Researcher: The target is a bacterial VOC family protein: MCSNGGQEVQSPQPQESKPPVRMEPRGRILGIGGVFFKSANREQMREWYSKHLGLADKGAGATLPWREHDNPQKEHVTVWTVFPASTNYFDPSHASFMVNYIVDDLDALLDRLKQEGVKIDPKRMNESYGRFAWIYDLDGNKIELWQPSAKP

The starting binder is: GYSDMVVITYELKDGEKFNFDKVKKEIEKILKENNKKSALIIVKEGDEEWLIIYSIERGEPFPIHPKDKR

In silico complex, binder last:
């Protein structure tokens, strides 16, 4: 019977988990945080998507869960919802949709986009649940950028 | 922290469903009375809860990742 003085197999010592290696500058899109429609048929649109695509609304919009590719313990949802046609939230875009992208570092992204000549809305929304900014693509579609708070 | 938001909790009875559209005006009244523009809405359903952000500026609820037992 081996005791304290016996040989133990030395396992590799526990290593601090290394942060994910990022080969690109910070300011990356991590995923889609939301897809928003506006419609004069808001309730019918919600029913259509629920019936045919299974996007069941739990009373505050539908959600599609996903995990970050490079950090799979990090869970997100993509929000799907329909705004009334009277909303000004999409202005000045004429599109009937708006996409929200989750970003890892909003300031870094905006600095790079400014250098690249992208049209950036001056509006900011800085809340305890995250920071938001808006940009416009080549066709003038409004894009929402969201850096979620590190605290849930 | 939460100092920029009002926190509002709804506890659902068995079989009850949450409907933001039915409580929207109540939430907006609370925001106005507290001079706040956004709310963190916590919906409790049994042992589970999920979180919704509502801002007057967005005008529609924005559910965020649910937090199991945090």
């Amino acid at each position: 019977m081996c005791s304290n003085g016996g040989q133990e197999v030395q396992s590799p010592q526990p290593q601090e988990s290394k942060p994910p290696v990022r080969m690109e500058p910070r300011g990356r899109i991590l995923g889609i945080g939301g897809v928003f429609f506006k419609s004069a048929n808001r309730e019918q649109m919600r029913e259509w998507y629920s019936k045919h695509l299974g996007l069941a609304d739990k009373g505050a919009g539908a959600t599609l869960p996903w995990r970050e590719h490079d950090n799979p313990q990090k869970e997100h949802v993509t929000v799907w919802t329909v705004f009334p046609a009277s909303t000004n939230y999409f202005d000045p875009s004429h599109a009937s949709f708006m996409v929200n992208y989750i970003v890892d570092d909003l300031d870094a992204l905006l600095d790079r986009l400014k250098q690249e000549g992208v049209k950036i809305d001056p509006k900011r929304m800085n809340e305890s649940y995250g920071r938001f900014a808006w940009i416009y693509d080549l066709d003038g579609n409004k894009i929402e950028l969201w850096q979620p708070s590190a605290k849930p | 922290g939460y100092s920029d938001m009002v926190v509002i909790t709804y506890e659902l009875k068995d079989g009850e469903k949450f409907n933001f559209d039915k409580v929207k005006k109540e939430i907006e009244k609370i925001l106005k009375e507290n001079n706040k523009k956004s709310a963190l809405i916590i919906v409790k359903e049994g042992d589970e809860e999920w979180l919704i952000i509502y801002s007057i500026e967005r005008g529609e609820p924005f559910p965020i990742h649910p937090k199991d037992k945090r």

Modeller: All structures and binding outcomes here are computed rather than measured.

Researcher: Which way does binding move with the binder changes G1S, E60S and I64Y?

Modeller: Predicted binding improves, and this mutant becomes the parent. In the binder's loop, I64 only grazes target V77, whereas Y64 packs against target Y129. S60 gives up the salt bridge to target R42 and contact with P84, but stays against F83. Position 1 moves its backbone hydrogen bond from target S128 to P152. The new aromatic packing may help, though no change is isolated.

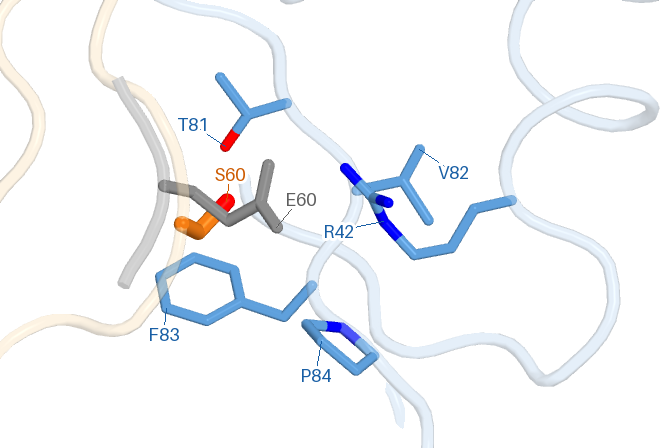
E60S beside target R42, F83 and P84, with the old side chain gray, the new one orange and target residues blue. In every panel, a dashed line is a polar contact in that particular model; the text goes by what most predictions agree on, which may be fewer bonds.

Researcher: Do Y2F, W50Y, I53L and S60E weaken or strengthen binding?

Modeller: They are predicted to weaken it, so the parent stays. E60 regains its salt bridge to target R42, and strand positions 50 and 53 keep their contacts. However, position 2 leaves target P152 and binder Y64 leaves target Y129. Those packing losses may outweigh the restored charge pair.

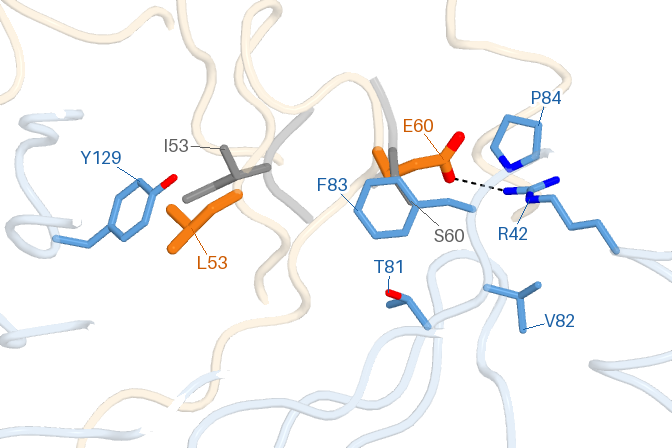
S60E and I53L with target R42, F83, P84 and Y129.

Researcher: Would D21Q, S60R and F62I hurt the binder's grip?

Modeller: Yes, predicted binding is far weaker, with no reliable bound arrangement. In the parent, helix residue D21 pairs with target R42, and loop residue F62 lies against target V79, Y129 and W146. Losing that charge and that ring could both matter, as could adding an arginine near target R42.

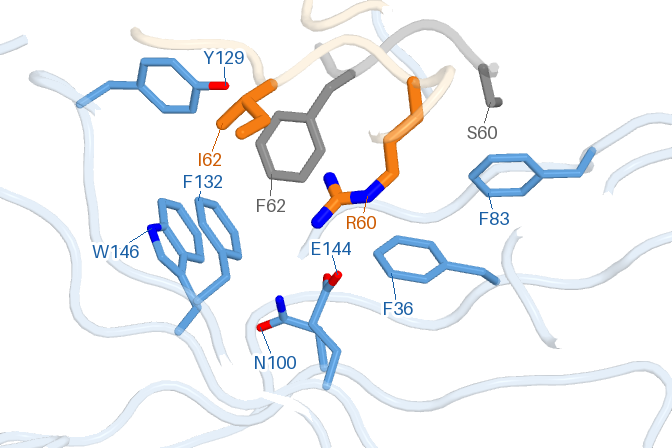
S60R and F62I with target F36, F83, Y129 and W146.

Researcher: How do I30K and I53F alter recognition of the target?

Modeller: Modelled recognition improves, and both are carried forward. Helix position 30 makes no lasting target contact either way. F53 meets target Y129 as isoleucine does, but ring against ring. Binder Y64 also gains target V77 and W146, while binder M5 loses target Y129. A better seated aromatic cluster is plausible, though I30K may contribute.

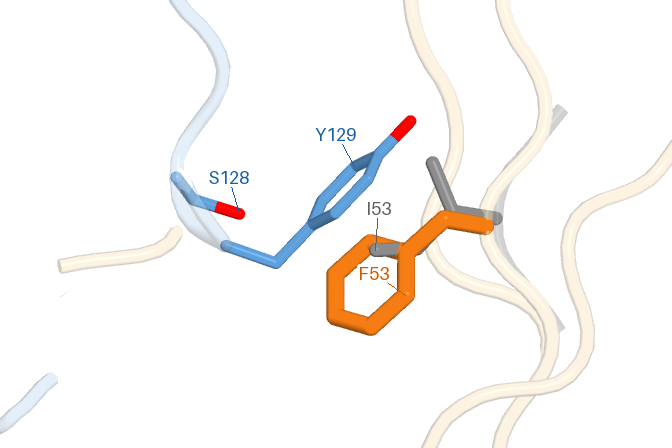
I53F beside target S128 and Y129.

Researcher: In which direction do F53L, R58A and S60R take binding?

Modeller: Sharply downward in the prediction, and the binder cannot be placed with confidence. The parent's loop residue R58 packs against target F36, F83 and Y89, hydrogen-bonds to Y89 and forms a salt bridge with E144. Alanine lacks both the reach and the charge. That is a likely cost, alongside losing the ring at 53 and enlarging position 60.

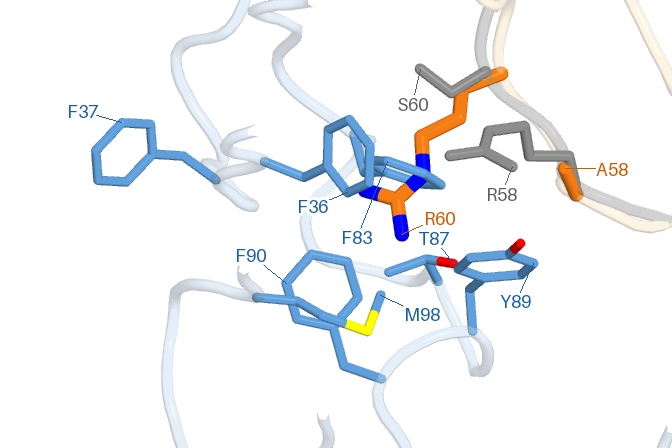
R58A and S60R laid onto the parent's pose, near target F36, F83 and Y89.

Researcher: Is binding stronger or weaker with F20L, S55L and D68E?

Modeller: Much weaker, as computed, with no dependable pose. The parent's helix residue F20 rests on target A60 and makes a backbone hydrogen bond to G59; leucine may seat that backbone differently. Binder S55 only brushes target E127, and binder D68 has no steady partner, so the contacts leave the cause unclear.

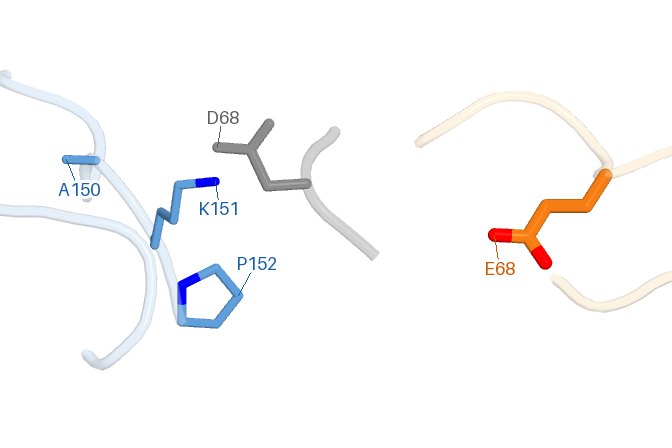
D68E laid onto the parent's pose, near target A150, K151 and P152.

Researcher: Would R58W with D68L loosen the binder's hold?

Modeller: Yes, the expected hold is far weaker, and no convincing complex emerges. Since binder D68 has no stable contact, suspicion falls on R58W. Tryptophan offers a broad packing surface but cannot replace the salt bridge to target E144.

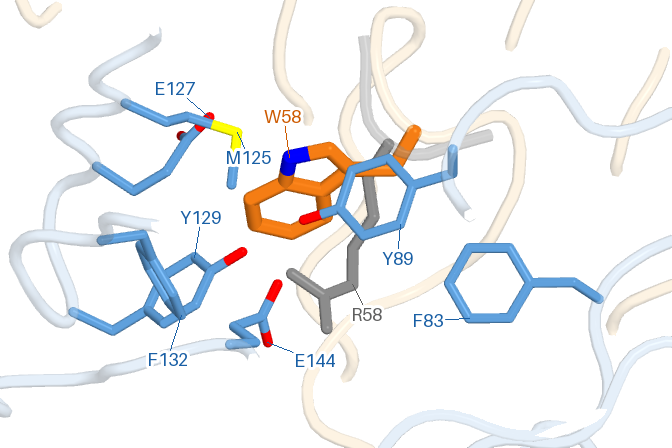
R58W overlaid on the parent's pose, among target F83, Y89, F132 and E144.

Researcher: What do S1R, Y2H, F20L and R58Q do to recognition?

Modeller: Predicted recognition worsens greatly, leaving the pose uncertain. The parent's S1 and Y2 lie by target S128, and its F20 against target A60. Glutamine at 58 can still hydrogen-bond, but is shorter than arginine and neutral, which probably suits target E144 less well. The other changes may share the blame.

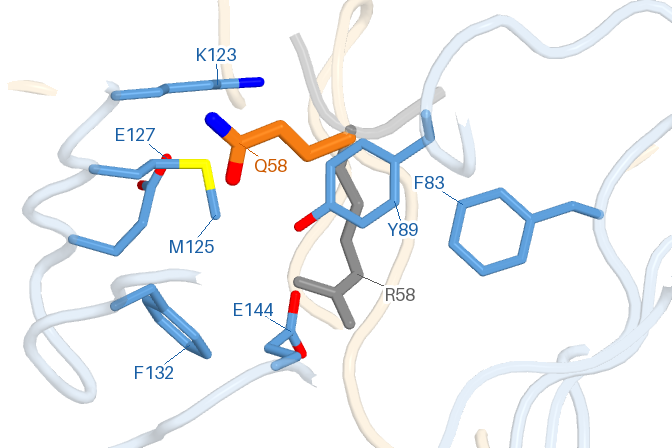
R58Q overlaid on the parent's pose, near target F83, Y89 and E144.

Researcher: Which way does binding go with E57R and R58Q?

Modeller: It deteriorates steeply in the prediction, with no trustworthy placement. Binder E57 normally packs against target K123 and M125 and forms a salt bridge with K123. Arginine there would face a like charge, while R58Q removes the partner of target E144. This loop seems to need each charge in its own place.

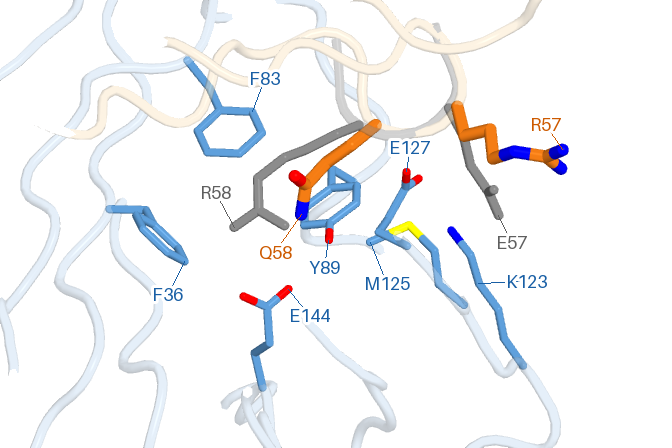
R58Q and E57R laid onto the parent's pose, with target Y89, K123, M125 and E144.

Researcher: Do D21L, F62R and D68F strengthen or weaken binding?

Modeller: They greatly weaken predicted binding, and the complex is unresolved. The parent's F62 sits among target F36, V79, Y129 and W146, a largely nonpolar patch where burying arginine's charge is probably costly. D21L also removes the acid paired with target R42, while D68F has no steady contact to lose.

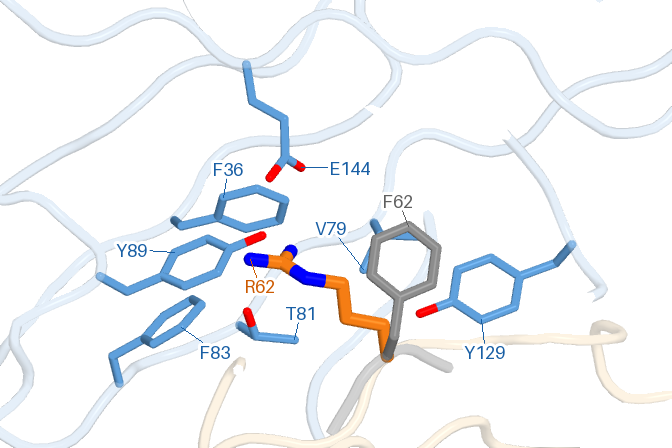
F62R overlaid on the parent's pose, near target F36, V79 and Y129.

Researcher: Would M5L, V7I, W50Y and L51K hurt the grip?

Modeller: No, they are predicted to improve it, making this the parent. On the binder's third strand, Y50 keeps tryptophan's packing against target K58 and adds a hydrogen bond to its backbone. Binder E45 gains a salt bridge to the same lysine. Binder L5, I7 and K51 make little or no target contact. Closer engagement of target K58 may explain the gain, but W50Y also appears in an earlier losing mutant, so it cannot take sole credit.

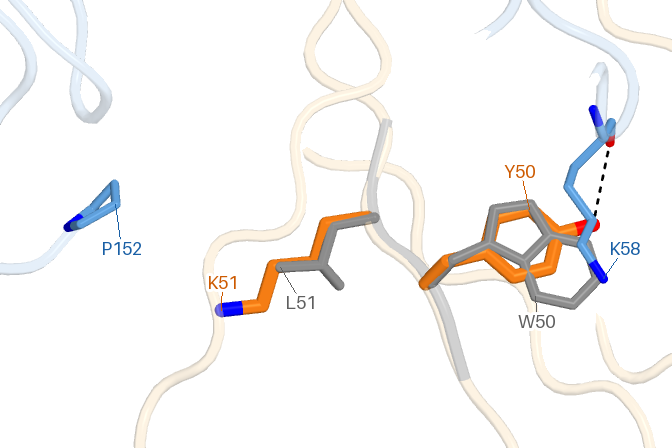
W50Y and L51K with target K58 and P152.

Researcher: How does recognition respond to R58K, F62L and Y64W?

Modeller: It is predicted to be far worse, and the binder shifts. Its new lysine keeps the bonds to target Y89 and E144 but trades F36 and F83 for M125 and F132. Binder L62 leaves the aromatic patch for target T81. W64 has no steady contact, whereas Y64 spans target V77, V79, Y129, W146 and P152. Keeping each residue's chemical class apparently does not preserve the fit.

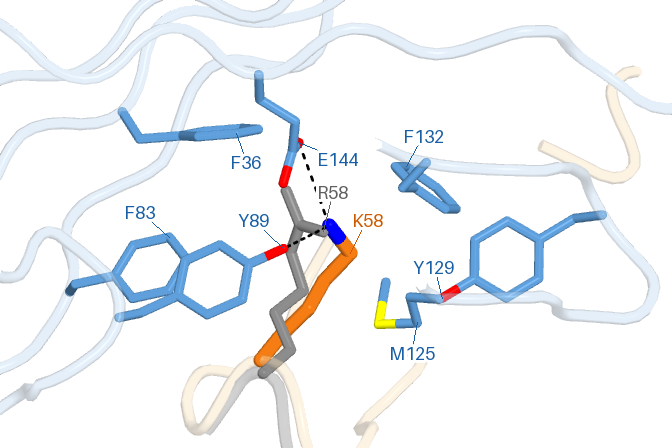
R58K among target F36, F83, Y89, M125, F132 and E144.

Researcher: Does binding move up or down with F18N, F53P and P61A?

Modeller: Far down, by prediction, with no credible pose. In the parent, these positions touch target G59, Y129 and A60, respectively. The mutant loses aromatic surface, puts into a strand a proline that cannot donate a backbone hydrogen bond, and removes a proline that may stiffen the loop. Both packing and folding could suffer.

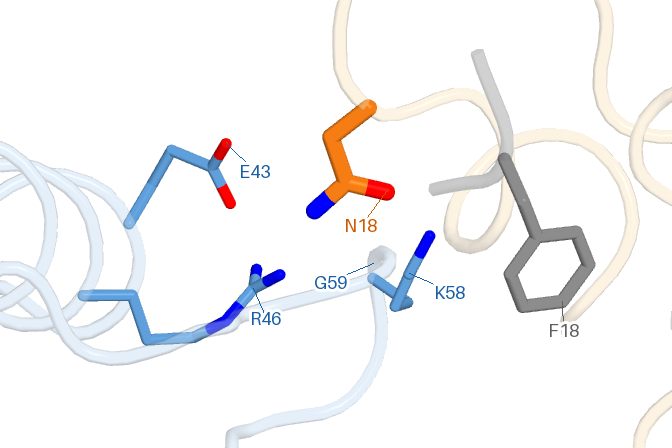
F18N laid onto the parent's pose, near target R46, K58 and G59.

Researcher: Do K24I, F53W, R58F and P66F make binding tighter or looser?

Modeller: Much looser in the model, despite new contacts. W53 adds target P152 and F66 adds target H76 and V77, while helix position 24 loses only a glancing touch. F58 packs against target Y89 and M125 without arginine's hydrogen bond or salt bridge, and binder E57 loses target K123. Extra nonpolar contact seems a poor substitute for those charge pairs.

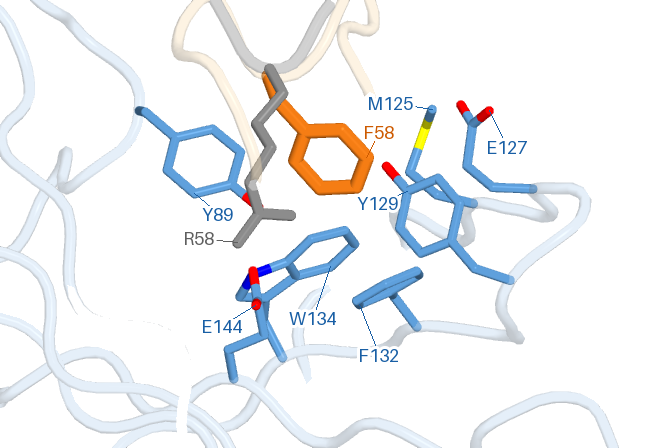
R58F beside target Y89, M125 and E144.

Researcher: Would the grip suffer with Y2L, F18I and Y50A?

Modeller: Yes, the predicted grip is far weaker. L2 loses tyrosine's packing and hydrogen bond at target P152, and A50 loses the same at target K58. I18 hardly reaches target G59, and binder F20's backbone bond to that glycine disappears. These aromatic residues probably help secure the edges of the interface.

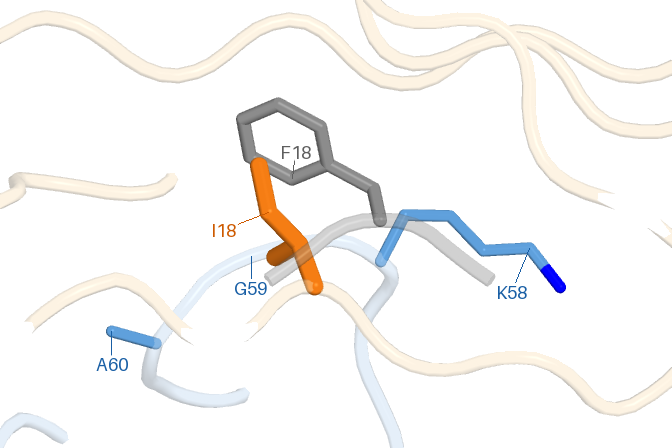
F18I beside target K58, G59 and A60.

Researcher: How do F18Q, E57Q and F62S affect recognition?

Modeller: Computed recognition is much poorer, with no reliable structure to inspect. Judging from the parent, Q18 removes a ring from target G59, Q57 cannot form the salt bridge to target K123, and S62 is probably too small and polar for the patch around target W146.

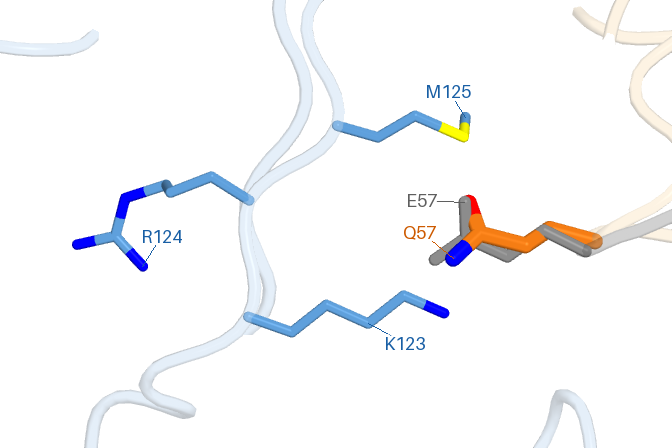
E57Q beside target K123, R124 and M125.

Researcher: Where does binding head with F53I, R58V and S60R?

Modeller: Predicted binding falls a long way, and the placement is uncertain. Isoleucine at 53 contacts target Y129 in earlier parents, so the loop changes are likelier causes. Valine cannot supply arginine's bonds to target Y89 and E144, and an arginine at binder position 60 apparently fails to compensate.

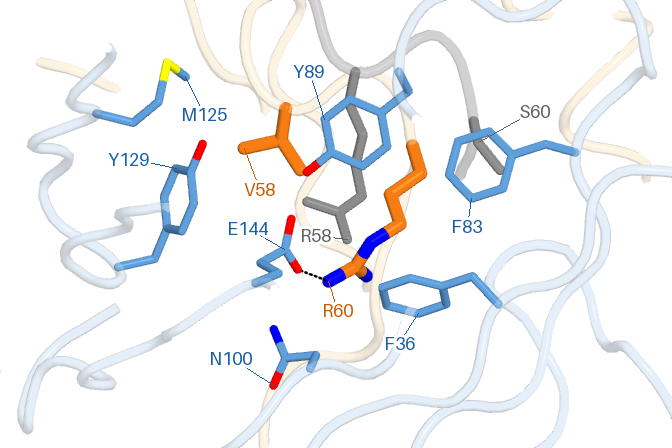
R58V and S60R overlaid on the parent's pose, near target F36, F83, Y89 and E144.

Researcher: Do I52E, F53M, P63T and Y64W weaken or strengthen binding?

Modeller: They weaken it greatly in the prediction. E52 brings a charge against nonpolar target A60, while M53 still meets target Y129. The new threonine retains target T63 but loses proline's contacts with G61, V79 and T81. W64 keeps target Y129 and W146 but loses V77, V79 and P152. Thinner packing across the target's strands may be responsible, along with lost hydrogen bonds from binder Y2 and F20.

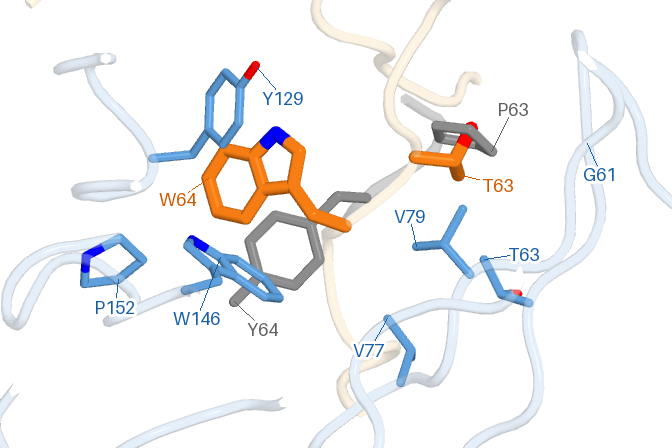
Y64W and P63T with target T63, V77, V79, Y129 and W146.

Researcher: Would D21N, S38L, E48T and K67N hurt the binder's hold?

Modeller: Yes, the modelled hold is far weaker, without a well-defined complex. In the parent, D21 pairs with target R42, strand residue S38 hydrogen-bonds to target E127, E48 skims target K58, and loop residue K67 rests on target E75. Asparagine cannot keep the salt bridge, nor leucine the side-chain hydrogen bond, so several losses may add up.

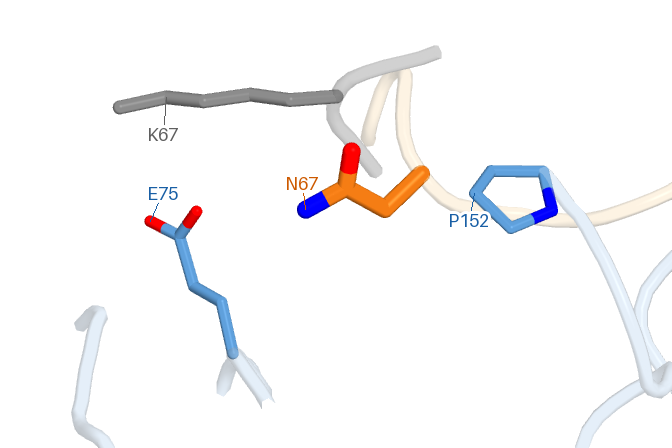
K67N with target E75 and P152.

Researcher: Which design comes out best overall?

Modeller: The current parent, carrying G1S, M5L, V7I, I30K, W50Y, L51K, I53F, E60S and I64Y. It is predicted to bind far better than the start, with a confidently modelled interface.

Its sequence is: SYSDLVIITYELKDGEKFNFDKVKKEIEKKLKENNKKSALIIVKEGDEEYKIFYSIERGSPFPYHPKDKR

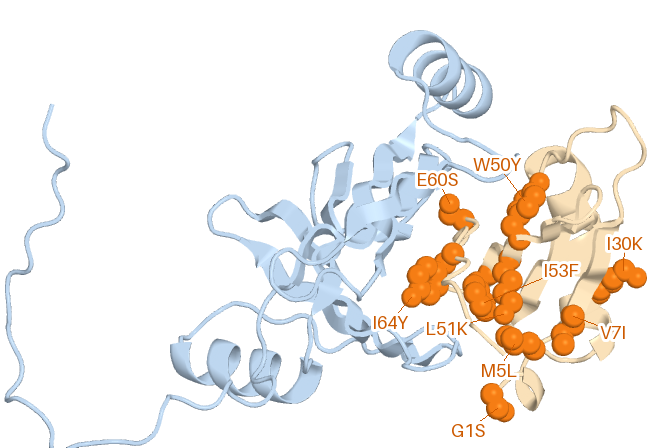
The whole final complex, with the target pale blue, the binder pale orange and side chains that differ from the start as orange spheres.

Researcher: What does this target want from a binder?

Modeller: The predictions favor a closely fitted loop at binder positions 57 to 64. That means an acid at 57 for target K123, and arginine at 58 to pair with target E144 while packing against F36, F83 and Y89. They favor a small residue at 60, then phenylalanine, proline and tyrosine at 62 to 64, covering the nonpolar surface around target V79, Y129 and W146.

Around that loop, they favor phenylalanine at 53 against target Y129, and aromatics at 18, 20 and 50 with a nonpolar residue at 52 along target K58 to A60. Binder D21, S38 and E45 supply polar partners for target R42, E127 and K58, and binder Y2 holds target P152.

They disfavor replacing binder R58 or F62, even conservatively, and putting arginine at 60, tryptophan at 64 or proline in the third strand. Because every mutant combines changes, each single-position preference remains an inference.